Substitutions in a minibinder against a DUF1797 family protein

The target is a DUF1797 family protein from Lactobacillaceae, possibly one domain of it: MSKTESEILPIISRLEAMVKDESKRIQVRNFDLYGLNLARVTFDHETRIFTLKEFRGNQLFEFDNIDLAAIDIYETLRDLKLTF

The starting design is a helical minibinder of 93 residues: SEEERAILARLFSLATTLYAYLLRRMARIRSPEELRALVEEMGRSIELMEELEEEMREYASPELFREVEGTIRGMIDYLKSKYRILRERARRQ

Co-folded model of the target and the binder:
């Protein structure tokens, strides 16, 4: 008995792990789809800002709220799925 | 269960955060460019809100989902109402 797997809950879990990992001031994670690196997320423990670099448009976005960062990543991945 | 309630709370938090963010954006429109960008973002955001509602329904028991059902539906319906108004305004620019 399993629920339909959420696409956004795994994203938020990865971001939460970045926030909890204080081994480095700057935490970096890459988000991939279909073997392509689509976005790189940076979390700075001093500023507590998430920075999302989206490689397909070479765009940079900053978020001071983990939920908004997760939503942006989700939408980026969804937009790629719709392209393919 | 305790896990179901935690997942529901997490999904509901995401939905309420998105909702509050969009309300702030709507209150701060200053240019035709901002209006057009917001309208495009609202369309995608409403789709996400509906997916969040569906996930809440799937991950929580019916009893537990009923605790938030009216609120999430109300947020979605309000955004749809505003989206139609703002889309028409953007079209007339």
């Amino acid at each position: 008995m399993s629920k339909t797997e959420s696409e956004i809950l795994p994203i938020i879990s990865r971001l939460e792990a970045m926030v909890k990992d204080e081994s480095k001031r700057i935490q970096v994670r890459n988000f991939d789809l279909y073997g392509l690196n689509l976005a790189r997320v940076t979390f700075d423990h001093e500023t507590r800002i998430f920075t999302l670099k989206e490689f397909r448009g070479n765009q940079l976005f900053e978020f001071d709220n983990i939920d908004l960062a997760a939503i942006d990543i989700y939408e980026t991945l969804r937009d790629l799925k719709l392209t393919f | 269960s305790e896990e179901e309630r935690a997942i529901l709370a997490r999904l509901f938090s995401l939905a309420t955060t998105l909702y509050a963010y969009l309300l702030r954006r709507m209150a701060r429109i200053r240019s035709p460019e901002e209006l057009r960008a917001l309208v495009e973002e609202m369309g995608r955001s409403i789709e996400l809100m509906e997916e969040l509602e569906e996930e809440m329904r799937e991950y929580a028991s019916p009893e537990l989902f009923r605790e938030v059902e009216g609120t999430i539906r109300g947020m979605i319906d309000y955004l749809k109402s505003k989206y139609r108004i703002l889309r028409e305004r953007a079209r007339r620019q």

The site on the target is mostly helical. One stretch supplies Ile8, Leu9, Ile12 and Glu16, and another supplies Ile66, Asp67, Leu68, Ile71, Tyr74, Glu75, Arg78 and Asp79, with Glu7 and Asn65 in loops. The surface therefore mixes hydrophobic side chains with charged ones, most of them acidic.

All structures and binding effects described here are predictions, and none has been measured. Each round makes substitutions in the working design, the best binder up to that point, and is compared with it. At the outset this is the starting design, which cannot be placed reliably on the target.

Round 1. Glu51Leu + Tyr59Met is predicted to be harmful. The pair removes a charge and an aromatic ring from the binder's second helix. Neither version has a trustworthy placement on the target, so contacts cannot explain the result, and the starting design stays.

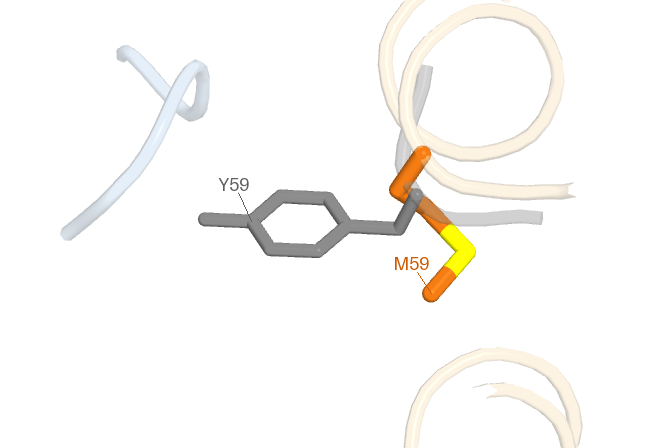
Tyr59Met, with the old binder laid onto the new pose and no target residue near enough to draw; close-ups show old side chains in gray, new ones in orange and target residues in blue. Dashes in these pictures mark polar contacts in a single prediction; the description keeps to bonds found in a majority of the models.

Round 2. Leu48Trp + Ala60Asp underperforms in silico. It puts a bulky ring on the second helix and a negative charge in the following loop. The binding mode remains uncertain, and either change could be responsible.

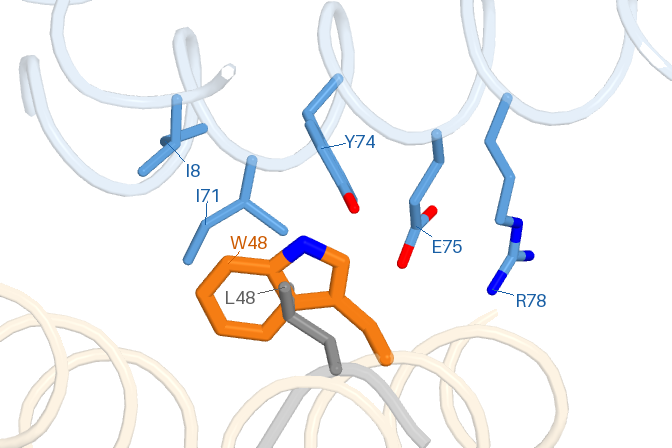
Leu48Trp, shown with target Ile8, Ile71, Tyr74, Glu75 and Arg78.

Round 3. With Leu18Arg + Leu48Val, the predicted effect is harmful. A leucine in the first helix becomes charged and one in the second becomes smaller. There is still no dependable complex in which to judge them, and the pair is dropped.

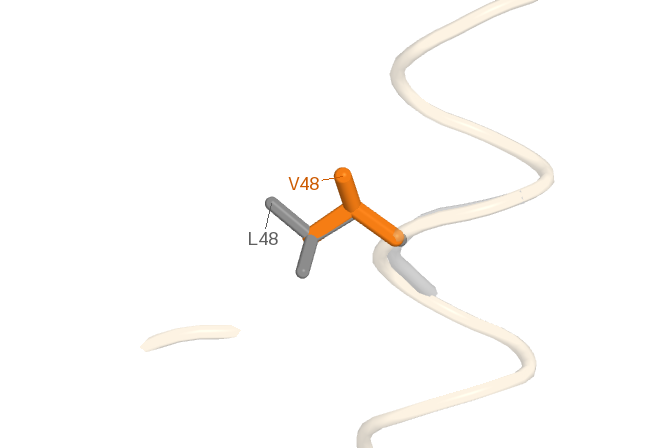
Leu48Val, with the old binder laid onto the new pose and no target residue in range.

Round 4. Arg10Lys + Leu14Ile + Ala60Gly underperforms the starting design in silico. The first-helix changes preserve charge and hydrophobicity while altering shape, and glycine can make the loop more flexible. Without a settled pose, the cause stays unknown.

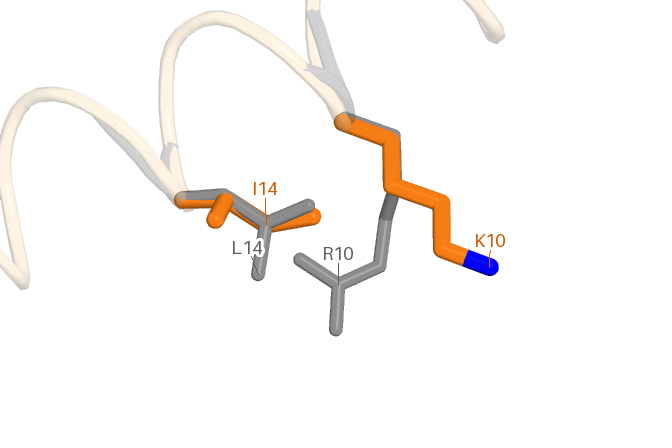
Arg10Lys and Leu14Ile, with the old binder laid onto the new pose and no target residue nearby.

Round 5. Thr17Tyr alone is predicted to be harmful. A small hydroxyl-bearing side chain on the first helix becomes a large aromatic one. Size may be the problem, but the docking is too uncertain to show it. The binder keeps Thr17.

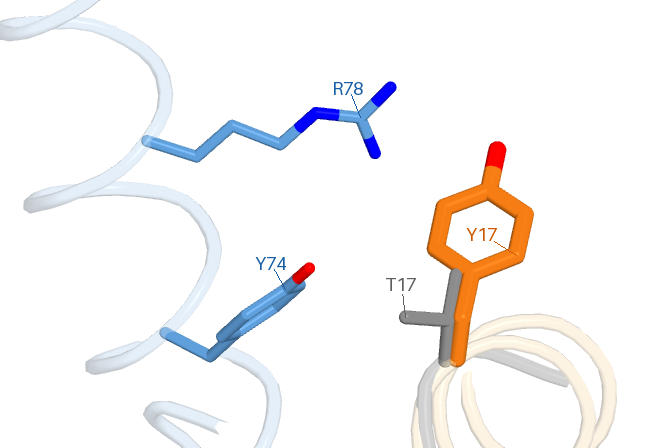
Thr17Tyr beside target Tyr74 and Arg78, with the old binder laid onto the new pose.

Round 6. Ser45His outperforms the starting design in silico. The binder now takes up a well-defined position, with His45 on its second helix lying against target Glu75 and hydrogen-bonding to it. Histidine reaches farther than serine and can donate a hydrogen bond to a carboxylate, which plausibly helps fix the orientation. This becomes the working design.

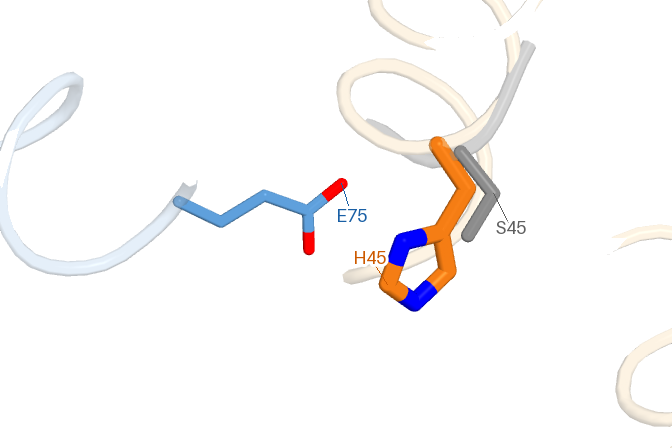
Ser45His, shown with target Glu75.

Round 7. Glu51Asp is predicted to be harmless, with no clear gain. The binder's Glu51 only grazes target Tyr74 and Arg78, whereas the shorter aspartate hydrogen-bonds to the tyrosine and forms a salt bridge with the arginine. These better-looking contacts do not translate into a better result, so Glu51 stays.

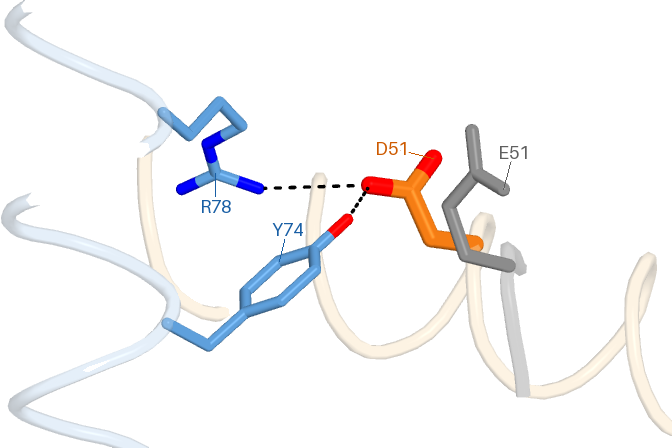
Glu51Asp, shown with target Tyr74 and Arg78.

Round 8. Leu18Phe underperforms by a wide margin in silico. Leu18, on the binder's first helix, rests against target Ile71, and with phenylalanine the complex can no longer be modelled reliably. Since both side chains are hydrophobic, the likely trouble is fitting a broad, rigid ring where leucine sits. Leu18 is retained.

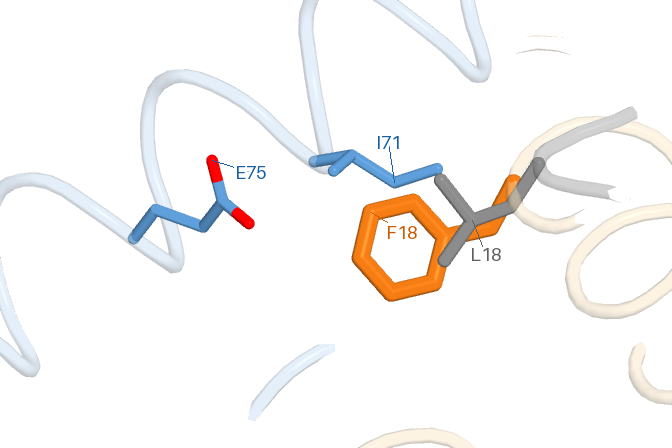
Leu18Phe, shown with target Ile71 and Glu75.

Round 9. Arg10Glu + His45Tyr is predicted to be very harmful. In the working design, Arg10 lies against target Ile12 and forms salt bridges with target Glu16 and Asp67, while His45 engages target Glu75. The variant has no clear binding mode. Glutamate should be repelled by that acidic pair, and tyrosine may not reproduce the histidine's geometry, but the two effects cannot be separated.

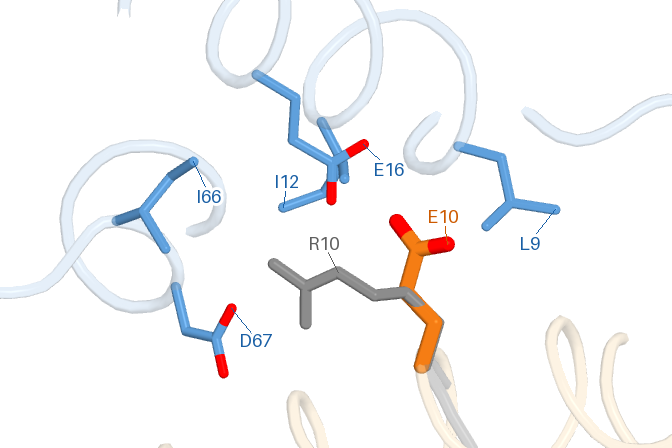
Arg10Glu among target Leu9, Ile12, Glu16, Ile66 and Asp67, with the variant laid onto the earlier design's pose.

Round 10. Ser13Gln is predicted to be helpful and is carried forward. Both side chains hydrogen-bond to target Asp67 from the first helix. Elsewhere, the binder's Arg44 gains a hydrogen bond involving the backbone with target Arg78, and His45 no longer lies as closely against target Glu75. The longer glutamine may let the binder settle a little differently, though the contacts do not fully explain the gain.

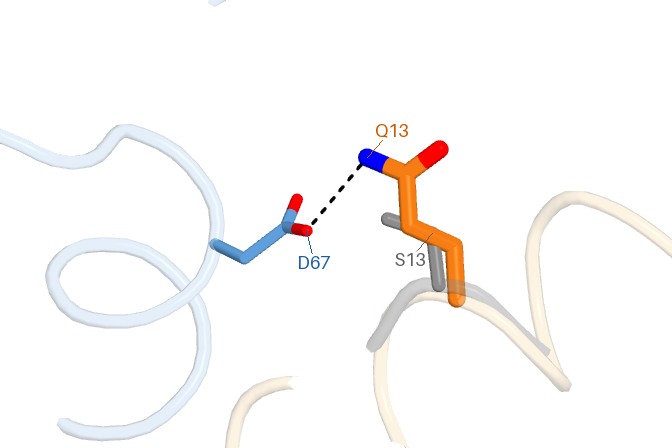
Ser13Gln, shown with target Asp67.

Round 11. Leu18Phe, now made alongside Gln13, is again predicted to be very harmful. The leucine's contact with target Ile71 gives way to an uncertain placement of the whole binder. The repeat supports the inference that this position has little room for an aromatic ring.

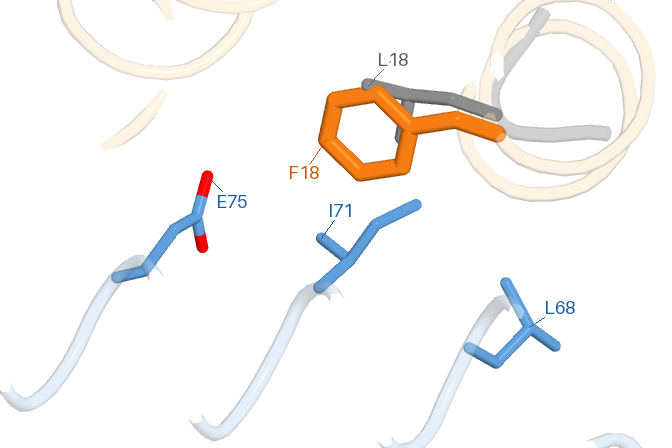
Leu18Phe, shown with target Leu68, Ile71 and Glu75.

Round 12. Glu51Asp, retried in the current working design, comes out level in silico. By now Glu51 itself hydrogen-bonds to target Tyr74 and pairs with target Arg78, and aspartate does the same. The binder's Arg44 loses its salt bridge to target Glu75 and its backbone hydrogen bond with target Arg78, at no evident net cost. Either acid seems to serve, and the working design is unchanged.

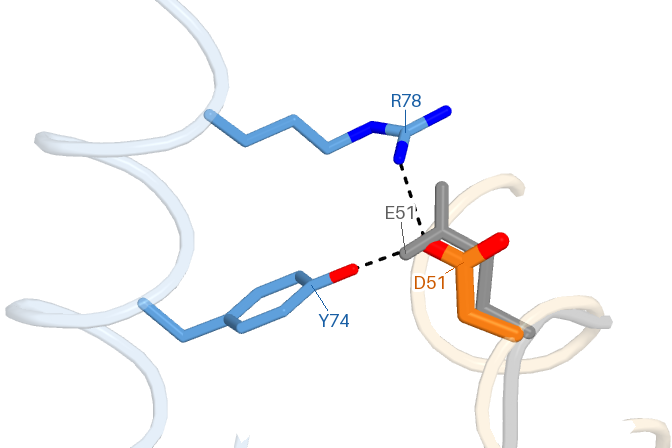
Glu51Asp, shown with target Tyr74 and Arg78.

Round 13. Leu48Val + Glu55Met outperforms the working design in silico and replaces it. Valine keeps the leucine's contacts with target Tyr74 and Glu75 but gives up target Ile71, which the binder's Leu14 now touches. Methionine trades the glutamate's hydrogen bond and contact with target Ser6 for packing against target Ile8 and Tyr74. The binder's Glu51 also nestles against target Arg78, while Arg44 loses its backbone hydrogen bond there. Better hydrophobic burial is a reasonable explanation, although neither substitution can be credited alone.

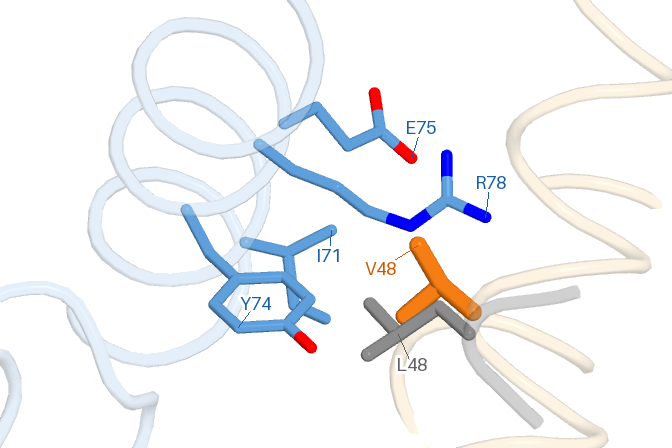
Leu48Val, shown with target Ile71, Tyr74, Glu75 and Arg78.

Round 14. The prediction for Ala20Pro is strongly harmful. The binder's Ala20 has no consistent contact with the target, yet the variant loses its defined pose. Proline lacks the backbone NH that a helix needs and probably distorts the first helix beside its contact residues. Alanine stays.

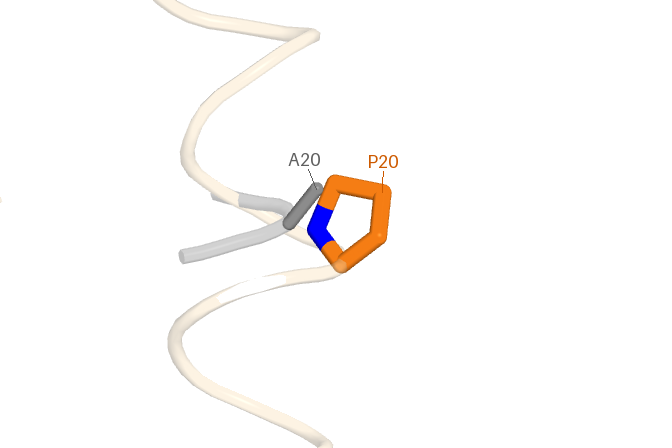
Ala20Pro, with the variant laid onto the earlier design's pose and no target residue close enough to draw.

Round 15. Ile7Lys + Gln13Ser + Leu18Arg underperforms severely in silico. Before the change, the binder's Ile7 brushes target Leu9, Gln13 hydrogen-bonds to target Asp67, and Leu18 meets target Ile71. Afterwards the binder cannot be placed with confidence. Serine at 13 has already been compatible with a defined pose, so suspicion falls more on the charges introduced beside hydrophobic target residues, though neither is tested alone.

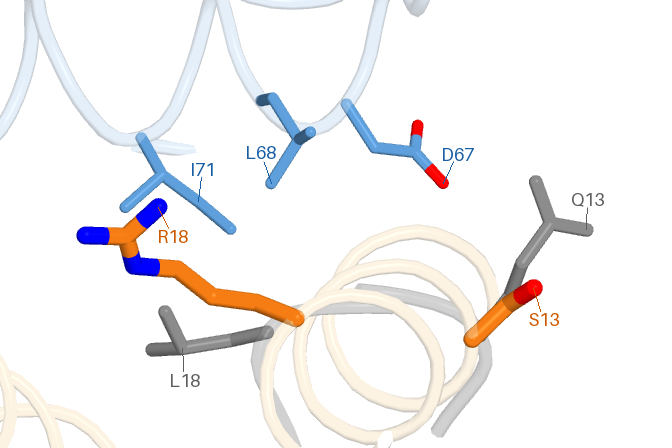
Gln13Ser and Leu18Arg near target Asp67, Leu68 and Ile71, with the variant laid onto the earlier design's pose.

Round 16. Leu18Ala + Met55Asn is predicted to be harmful, although the pose survives. Alanine hardly reaches target Ile71, and asparagine only skims target Ile8 and leaves target Tyr74. The binder's Leu14 also loses target Ile71, while Glu51 comes to lie against target Tyr74. Thinner hydrophobic packing probably accounts for the decline, and Leu18 and Met55 are kept.

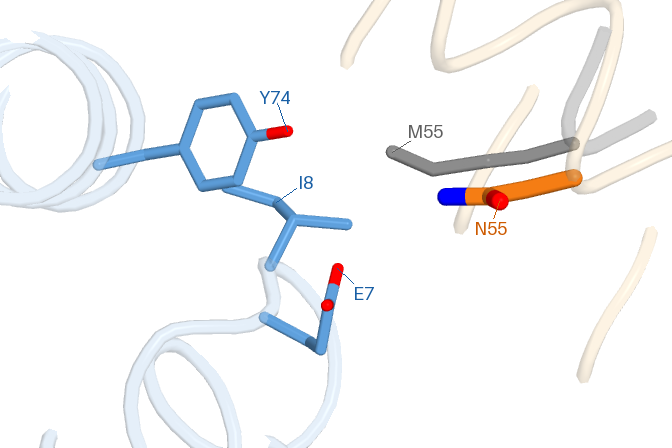
Met55Asn, shown with target Glu7, Ile8 and Tyr74.

Round 17. Gln13Met + Tyr21Asp + Val48Tyr underperforms heavily in silico, and no reliable complex remains. Methionine cannot replace the hydrogen bond from Gln13 to target Asp67. Aspartate puts a charge where the binder's Tyr21 covers target Leu68, and tyrosine adds bulk where Val48 fits against target Tyr74 and Glu75. Any of these could be the cause.

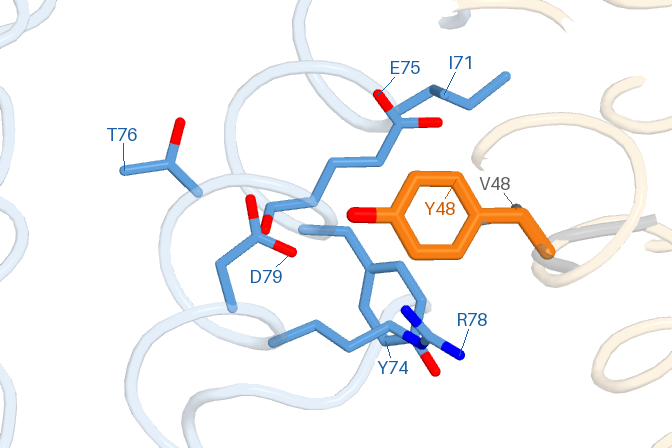
Val48Tyr near target Ile71, Tyr74, Glu75 and Arg78, with the variant laid onto the earlier design's pose.

Round 18. Arg10Ala + Glu51Thr is predicted to do great harm. Arg10 had been touching target Ile12 and pairing with target Glu16 and Asp67, while Glu51 engaged target Tyr74 and Arg78. Neither replacement can form a salt bridge, and the pose becomes uncertain. This suggests that charge pairing matters at one or both positions, and both are left as they were.

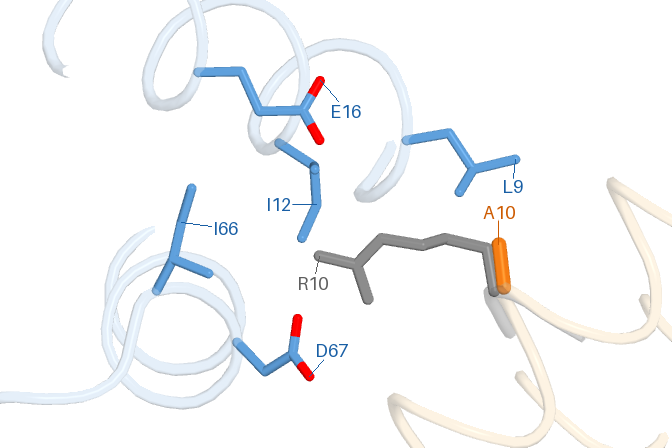
Arg10Ala, shown with target Leu9, Ile12, Glu16, Ile66 and Asp67.

Round 19. Glu47Asp + Glu51Asp + Arg89Glu is predicted to be helpful and is adopted. On the second helix, Asp47 keeps the salt bridge to target Arg78 and now also lies against it. Asp51 retains its hydrogen bond to target Tyr74 and salt bridge to target Arg78, while its close packing shifts from the arginine to the tyrosine. Position 89, on the third helix, has no lasting target contact before or after. The shorter acids may fit more snugly together, but Glu51Asp alone was neutral in earlier designs, and the source of the gain is not isolated.

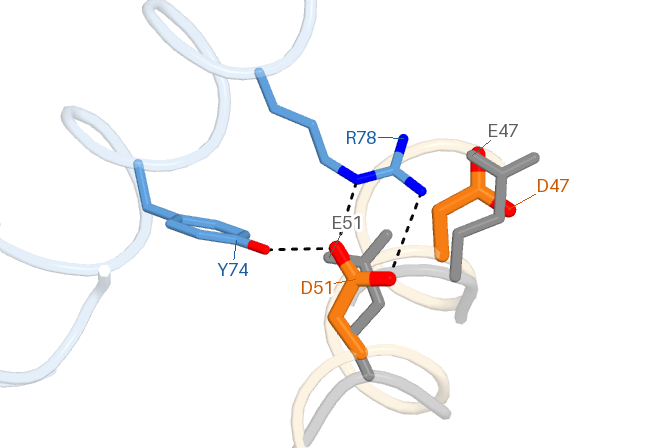
Glu51Asp and Glu47Asp, shown with target Tyr74 and Arg78.

The design from round 19 is the best overall. It far outperforms the start in silico and has a confidently predicted interface, carrying Ser13Gln + Ser45His + Glu47Asp + Leu48Val + Glu51Asp + Glu55Met + Arg89Glu.

Its sequence is: SEEERAILARLFQLATTLYAYLLRRMARIRSPEELRALVEEMGRHIDVMEDLEEMMREYASPELFREVEGTIRGMIDYLKSKYRILREEARRQ

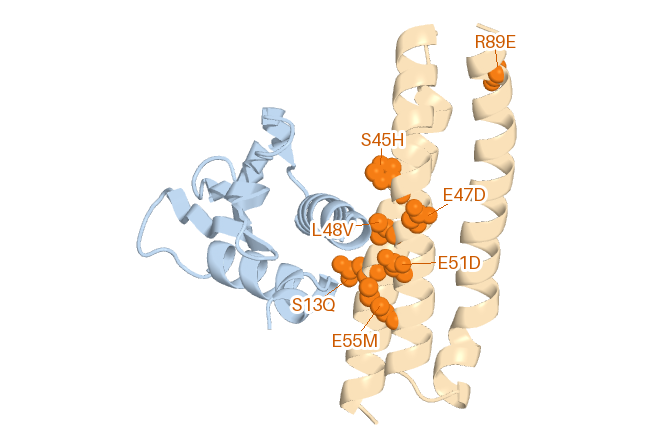
The whole final complex, with the target in pale blue, the binder in pale orange and side chains that differ from the start as orange spheres.

For this target, the predictions favor two helices that cover its hydrophobic residues and complement the neighboring charges. On the binder's first helix, Leu11 meets target Leu9, Leu14 spans target Ile8, Ile12, Asp67 and Ile71, Leu18 meets target Ile71, and Tyr21 covers target Leu68. Target Asp67 is the polar focus, favoring a positive partner in Arg10 and hydrogen-bonding partners in Gln13 and Thr17.

On the second helix, the favored arrangement is histidine at 45 for target Glu75, acids at 47 and 51 for target Arg78, and a compact hydrophobic residue at 48 against target Tyr74 and Glu75. Asp51 also hydrogen-bonds to target Tyr74, Met55 lies across target Ile8 and Tyr74, and Tyr59 rests on target Leu9. Of the adopted substitutions, only Ser45His and Ser13Gln show a predicted benefit in isolation.

The predictions argue most directly against phenylalanine at binder position 18 and proline at 20, and less firmly against tyrosine at 17. Evidence from combined substitutions also discourages removing the charges at 10 and 51, placing large aromatics at 48, and using small, polar or charged side chains at the hydrophobic positions 18, 21 and 55.